User: The target is a bacterial (2Fe-2S) ferredoxin domain-containing protein.

Target sequence: MGKKLYDVAMVLVDSQTCKVAVFVCVNDRQTERASCAKVGGLEFYQQLKEKVKTLGLYNTHWITRTGCLGFCNSVGTTVAVFKKGQDPIWYNEVKMEHLETIWKEITS

Starting nanobody, numbered sequentially: QVQLQESGGGLVQAGGSLRLSCAASGSIDSDWAMGWYRQAPGKQRELVAVIYNEIINYADSVKGRFTISRDNAKNTVYLQMDSLRPEDTAVYYCNAENMLYPEYNYWGQGTQVTVSS

Predicted complex (target, then binder):
């Protein structure tokens, strides 16, 4: 019989199957010139998300679009890759031509 | 151009086993995912199993009962189906999709699997 969490206004989430978490900046600063949305961040996110869907990997390979990750620029978006048991990798100035490289990192 | 030929379907008693094969003609390499989908009458086609390099994924309904494998020398993917149930009755389709260029996406003609109770 499980013990209830008394005096805590939240619950623990027990099960975790995530092997890879990927964060893609899609920040859109409508009043600023440099933003991840203006340099293709949303399209990059959508392409990664579709590949994960095709392989049925949504439970283990989490692709998440984000606001500003602190590296917005006029060249490309920011992508952070967190693989279980490995140091995270941060890519900046990411363009669609880098999709293959990042996809292969995510699936290796 | 890739052509896919399925084989190994048939009629089997519940609890029995079948092995499906899918031979690919054409250039298939590590950039390609190969897999099995199934479609029962009146239902949508659903993913059963997929293999892409070291990544293997199964539908929840078949985990522990089905095994996908790939023989790169024969350019062939297999689906070993054990502990078959009547609800596994469907047409099984082989699929090959290039994960970098997904417009290159090919399907076999399908093979019928019928599991009698």
């Amino acid at each position: 019989m499980g013990k209830k969490l008394y005096d805590v206004a939240m619950v623990l989430v027990d099960s975790q199957t995530c092997k890879v978490a990927v964060f893609v900046c899609v920040n859109d600063r409508q009043t600023e010139r440099a933003s991840c949305a203006k340099v293709g961040g949303l399209e990059f996110y959508q392409q990664l998300k579709e590949k994960v869907k095709t392989l049925g990997l949504y439970n283990t390979h989490w692709i998440t679009r984000t606001g500003c990750l602190g590296f917005c620029n006029s060249v490309g978006t920011t992508v952070a890759v967190f693989k279980k048991g490995q140091d995270p990798i941060w890519y900046n100035e990411v363009k669609m031509e880098h999709l293959e490289t990042i996809w292969k990192e995510i699936t290796s | 151009q890739v052509q896919l030929q399925e084989s190994g379907g048939g009629l089997v008693q519940a609890g029995g086993s079948l092995r499906l094969s899918c031979a690919a003609s054409g250039s298939i390499d590590s950039d390609w995912a190969m897999g099995w989908y199934r479609q029962a009458p009146g239902k949508q086609r659903e993913l059963v199993a997929v293999i892409y390099n070291e990544i293997i994924n199964y539908a929840d309904s078949v985990k522990g009962r089905f095994t996908i494998s790939r023989d790169n020398a024969k350019n062939t993917v297999y689906l070993q189906m054990d502990s078959l149930r009547p609800e596994d009755t469907a047409v099984y389709y082989c699929n090959a999709e290039n994960m970098l260029y997904p417009e290159y996406n090919y399907w076999g003609q399908g093979t019928q699997v019928t599991v009698s109770s």

Reply: All structures and binding effects here are computed estimates, untested by experiment.

User: What does I55→L/L100→M do in the nanobody?

Reply: Predicted binding is stronger, and this design becomes the incumbent. In CDR2, binder L55 keeps target T107 but loses target L57. In CDR3, M100 retains the contact with target E100 and adds W103. Flexible methionine may fit well against that aromatic ring, though neither edit is tested alone.

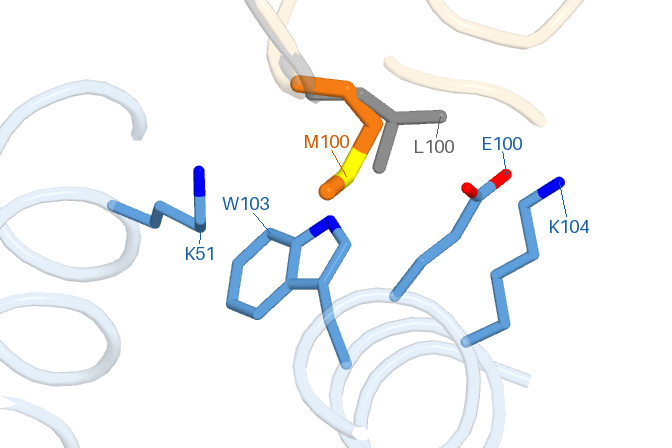
Binder L100→M is shown with the old side chain gray, the new one orange, and target K51, E100, W103 and K104 blue. Dashes in these pictures mark polar contacts in a single prediction; the discussion ignores those that don't recur across predictions.

User: What about Y52→V/M99→D?

Reply: Predicted binding is much weaker, with no reliable pose. In the incumbent, binder Y52 lies against target L55, W103 and T107 and hydrogen-bonds to W103, while binder M99 rests on target K51, T54 and L55. Valine lacks the ring and hydroxyl, and aspartate probably suits that greasy patch poorly.

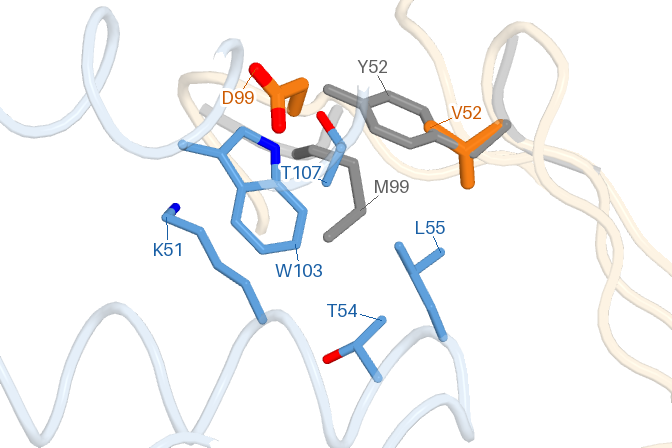
M99→D/Y52→V is overlaid on the incumbent's pose beside target K51, L55 and W103.

User: And N57→T/M99→G/M100→T?

Reply: This design is predicted to bind far more weakly, and its placement is uncertain. Binder N57, in CDR2, normally hydrogen-bonds to the backbone of target L55 and G56. Threonine may not reach as far, and replacing both methionines removes considerable nonpolar surface.

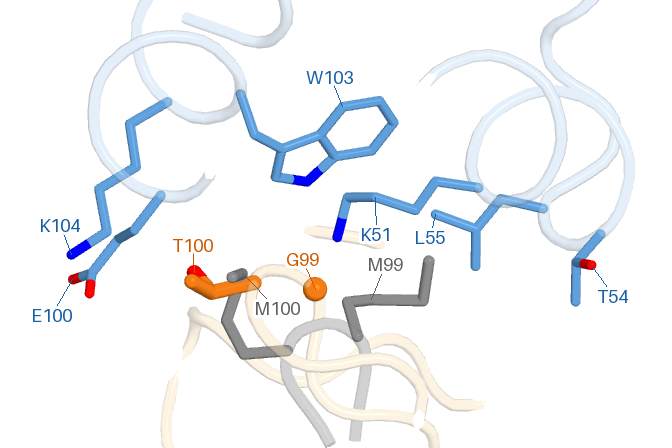
M100→T/M99→G appears with target K51, L55, E100 and W103.

User: How does D31→G/V50→A/Y52→A fare?

Reply: It is expected to reduce affinity sharply. No dependable pose emerges, but the edits remove CDR1's salt-bridge partner for target K104 and shrink two CDR2 side chains covering target L55, plausibly leaving a gap.

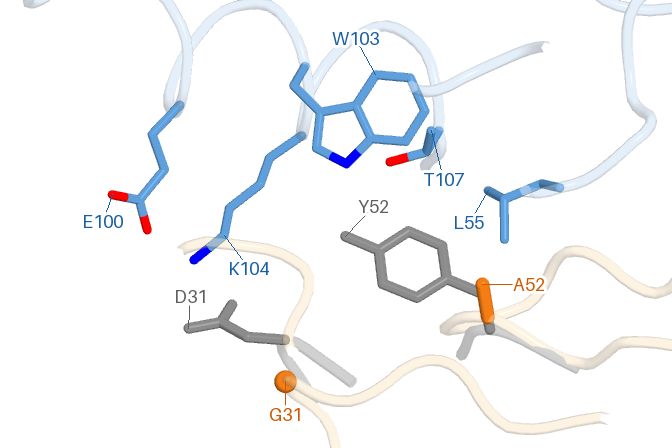
Y52→A/D31→G is superimposed on the incumbent's pose near target L55, W103 and K104.

User: What happens with D31→S/Y52→D?

Reply: Predicted affinity falls steeply, leaving no clear docking arrangement. Serine cannot form the salt bridge to target K104, and a short, charged aspartate seems a poor substitute for a ring against target L55 and W103.

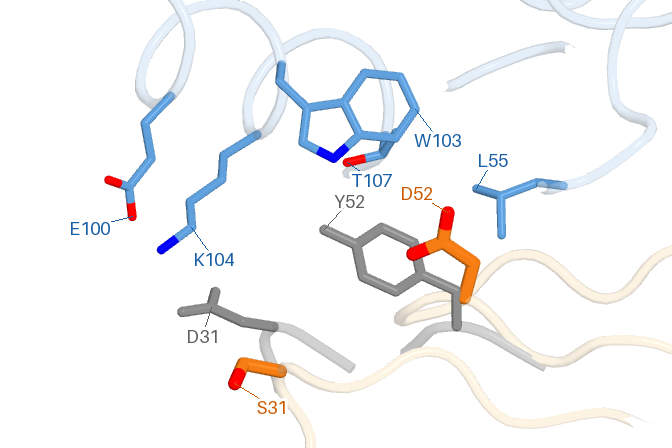
Y52→D/D31→S is laid over the incumbent's pose by target W103, K104 and T107.

User: What does N57→A/E97→D do?

Reply: Modeled binding is much weaker. Alanine still touches target G56 but loses both backbone hydrogen bonds and the contact with target L57, which binder L55 picks up. CDR3 residue 97 only grazes target T54 before and after, while binder M99 loses T54. The missing hydrogen bonds are a plausible cause, though E97→D may contribute.

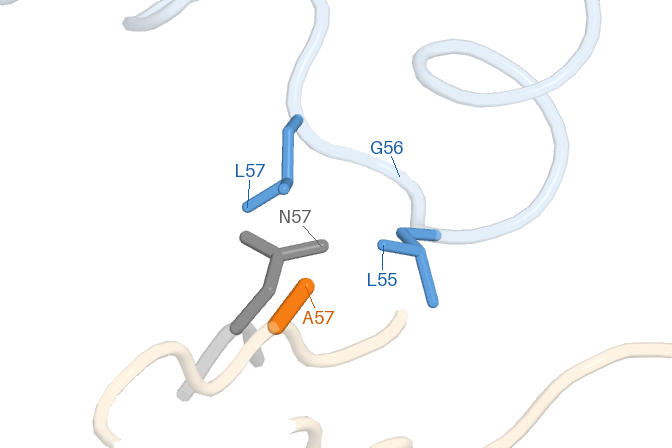
N57→A is shown beside target L55, G56 and L57.

User: And N57→L/M100→E?

Reply: The pair is expected to reduce affinity greatly, and the pose is unresolved. Leucine's side chain cannot hydrogen-bond to the target backbone as asparagine does, and the new glutamate may be repelled by target E100.

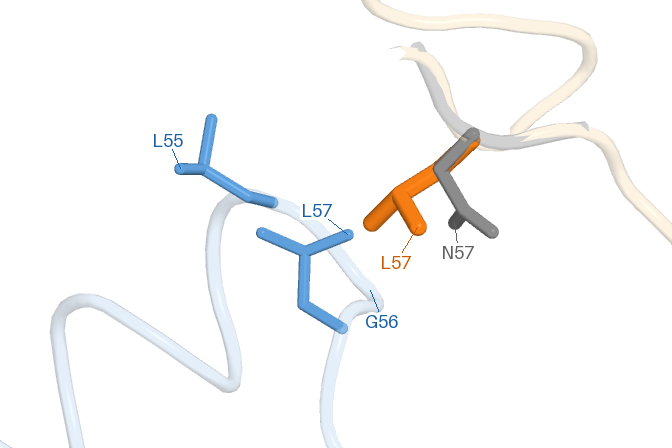
N57→L is overlaid on the incumbent's pose at target L55, G56 and L57.

User: How about Y52→N/N57→L?

Reply: Predicted binding is far weaker, without a trustworthy pose. The edits put a small polar group where a ring meets target W103, and a hydrocarbon where an amide bonds to the target backbone, probably mismatching both sites.

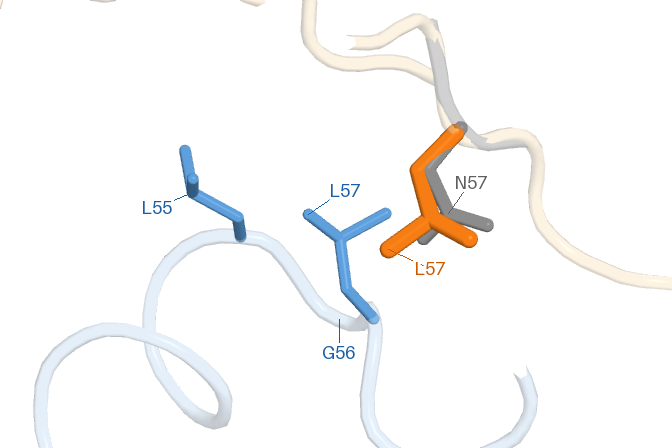
N57→L is placed on the incumbent's pose alongside target L55, G56 and L57.

User: What comes of D31→S/Y52→Q/M100→K?

Reply: The design is predicted to bind much more weakly. Its contacts are uncertain, but both the tyrosine and the methionine touching target W103 give way to more polar residues, and target K104 loses its acidic partner.

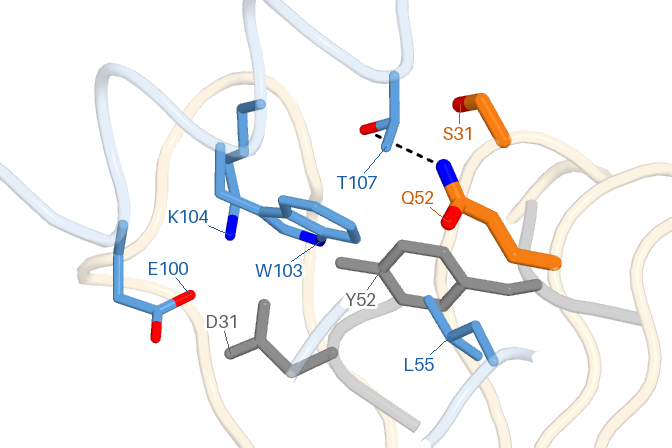
Y52→Q/D31→S appears with target L55, W103 and K104.

User: And D31→L/Y52→I/N57→V?

Reply: Expected affinity drops heavily, and no convincing complex forms. These side chains cannot reproduce the salt bridge to target K104 or the hydrogen bonds to target W103, L55 and G56. Hydrophobicity alone appears insufficient.

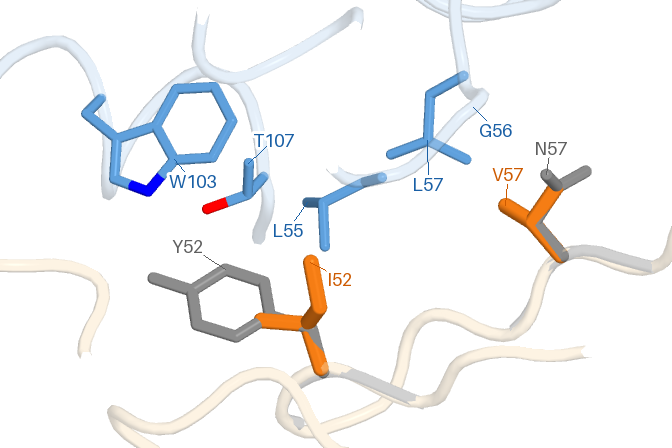
Y52→I/N57→V is superimposed on the incumbent's pose near target L55, G56 and W103.

User: What does D31→G/V50→I/E97→Q do?

Reply: It is predicted to bind more tightly, so all three edits enter the incumbent. Glycine gives up the salt bridge to target K104 but also removes a negative charge near target E100. Binder I50 still meets target L55, perhaps more snugly with its extra carbon, and Q97 skims target T54 as glutamate does. No edit can be credited individually.

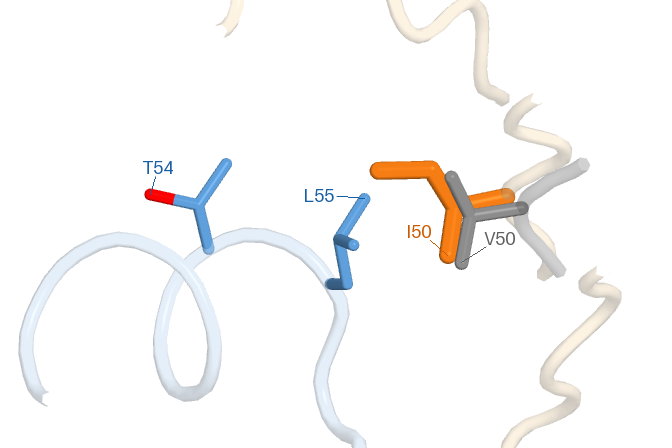
V50→I is shown next to target T54 and L55.

User: From there, what about Q97→D/M100→F?

Reply: Predicted binding is much weaker. The incumbent's M100 touches target L99, E100 and W103, whereas rigid phenylalanine misses L99. Binder residue 97 stays marginal to target T54. These modest contact changes do not readily explain so large a drop.

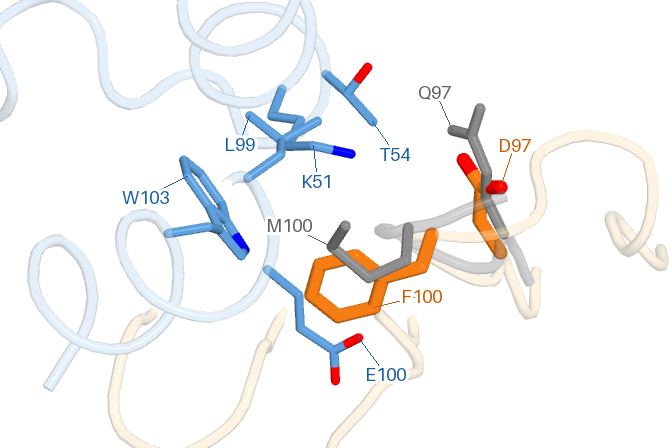
M100→F/Q97→D appears with target T54, L99, E100 and W103.

User: How does I50→Y/Y52→N/M100→I compare?

Reply: It is expected to reduce affinity severely, with no settled pose. Tyrosine may crowd target L55 where isoleucine fits, while asparagine and branched isoleucine may cover target W103 less well than the residues they replace.

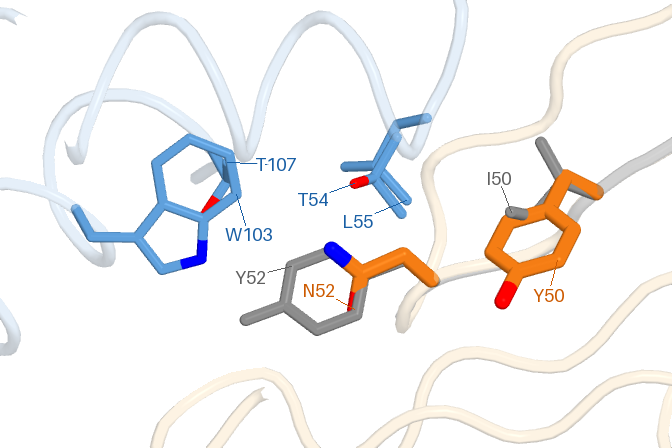
Y52→N/I50→Y is laid over the incumbent's pose by target T54, L55 and W103.

User: And L55→T/M100→R?

Reply: Modeled binding is far weaker, and the nanobody shifts. Binder residue 55 moves from target T107 to target L55. Arginine abandons methionine's patch, and its backbone hydrogen-bonds to target Q47. Binder Y52 loses target T107 and trades its hydrogen bond with W103 for bonds to K51 and E100. The new polar contacts apparently fail to compensate.

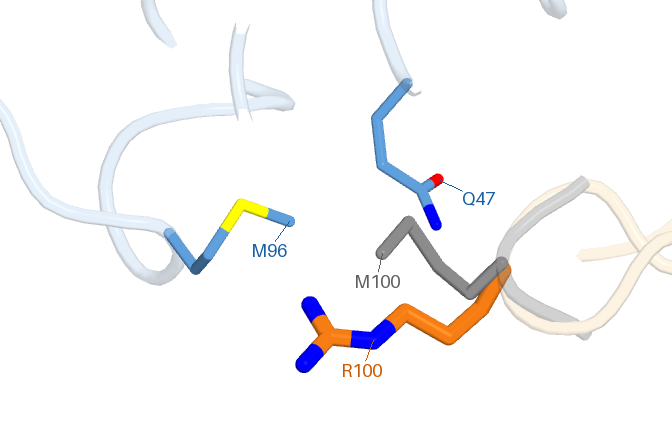
M100→R is shown near target Q47 and M96, with the old binder laid onto the new pose.

User: What happens with L55→I/M99→V/M100→T?

Reply: Predicted affinity is much lower, and the binding geometry is unclear. Binder position 55 merely regains its starting residue. The short, branched replacements for the methionines may fail to reach the target surfaces around T54 and W103.

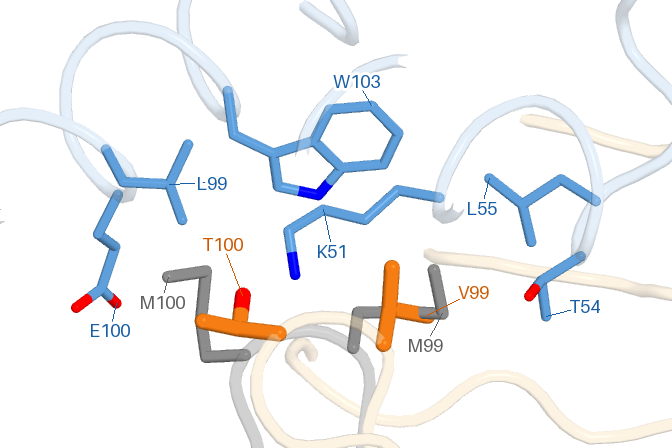
M99→V/M100→T is overlaid on the incumbent's pose beside target K51, T54, L99 and W103.

User: What about I50→V/M99→L?

Reply: This design is predicted to bind more weakly. The smaller valine still touches target L55. Leucine preserves the backbone hydrogen bond to target K51 and the contacts with T54 and L55, but leans on W103 instead of K51. Either edit could loosen the fit.

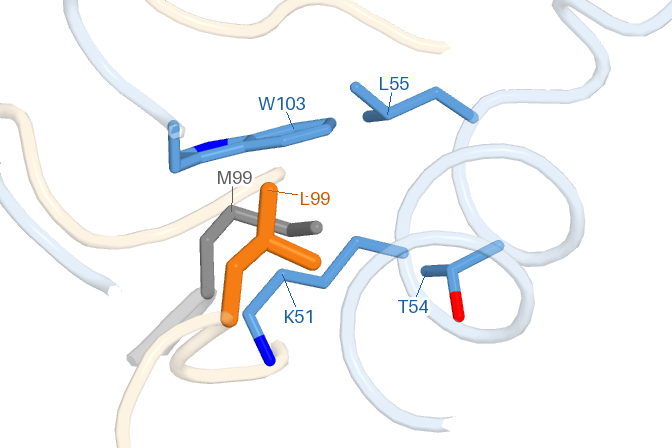
M99→L appears among target K51, T54, L55 and W103.

User: And Y52→F/L55→I?

Reply: Predicted binding is weaker. Phenylalanine stays against target L55 and W103 but loses T107 and the hydrogen bond to W103. Binder I55 keeps target T107 and adds L57, and binder I50 gains target T54. The decline despite those gains suggests that tyrosine's hydroxyl matters, although its effect is not isolated.

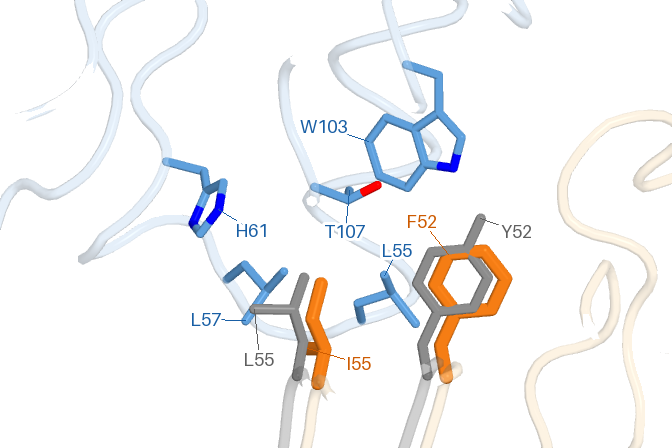
Y52→F/L55→I is shown with target L55, L57, W103 and T107.

User: How does Y52→L/L55→W/M100→S fare?

Reply: It is expected to reduce affinity substantially and yields no credible pose. Leucine and serine offer target W103 less surface than tyrosine and methionine, and tryptophan may be too bulky beside target T107.

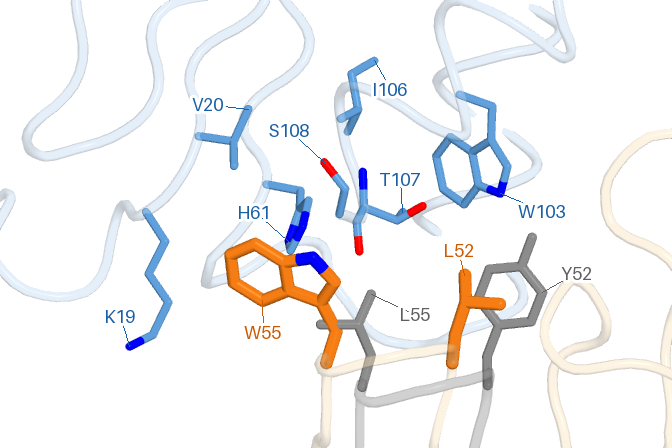
L55→W/Y52→L appears with target H61, W103, I106 and T107.

User: Which design is best overall?

Reply: The incumbent, carrying D31→G/V50→I/I55→L/E97→Q/L100→M, is predicted to bind far more tightly than the start, with moderate confidence in its modeled interface.

Final sequence: QVQLQESGGGLVQAGGSLRLSCAASGSIDSGWAMGWYRQAPGKQRELVAIIYNELINYADSVKGRFTISRDNAKNTVYLQMDSLRPEDTAVYYCNAQNMMYPEYNYWGQGTQVTVSS

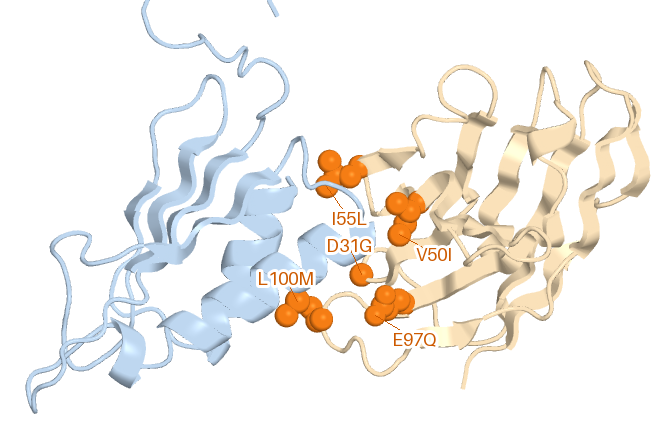
The whole complex shows the target in pale blue, the binder in pale orange, and side chains differing from the start as orange spheres.

User: What does this target want from a binder?

Reply: The predictions favor nonpolar contact around target L55 and W103, supported by hydrogen bonds. In CDR2, that means Y52 with its ring and hydroxyl at target W103, N57 with its amide at the backbone of target L55 and G56, and medium aliphatic residues at binder positions 50 and 55. In CDR3, they favor flexible methionines: M99 against target K51, T54 and L55, and M100 against target L99, E100 and W103. The salt bridge to target K104 appears dispensable.

The predictions discourage replacing binder Y52 or N57, exchanging the methionines for short, branched, charged or aromatic residues, and placing aspartate at binder position 97. Because the edits always come in groups, each single-position preference remains an inference.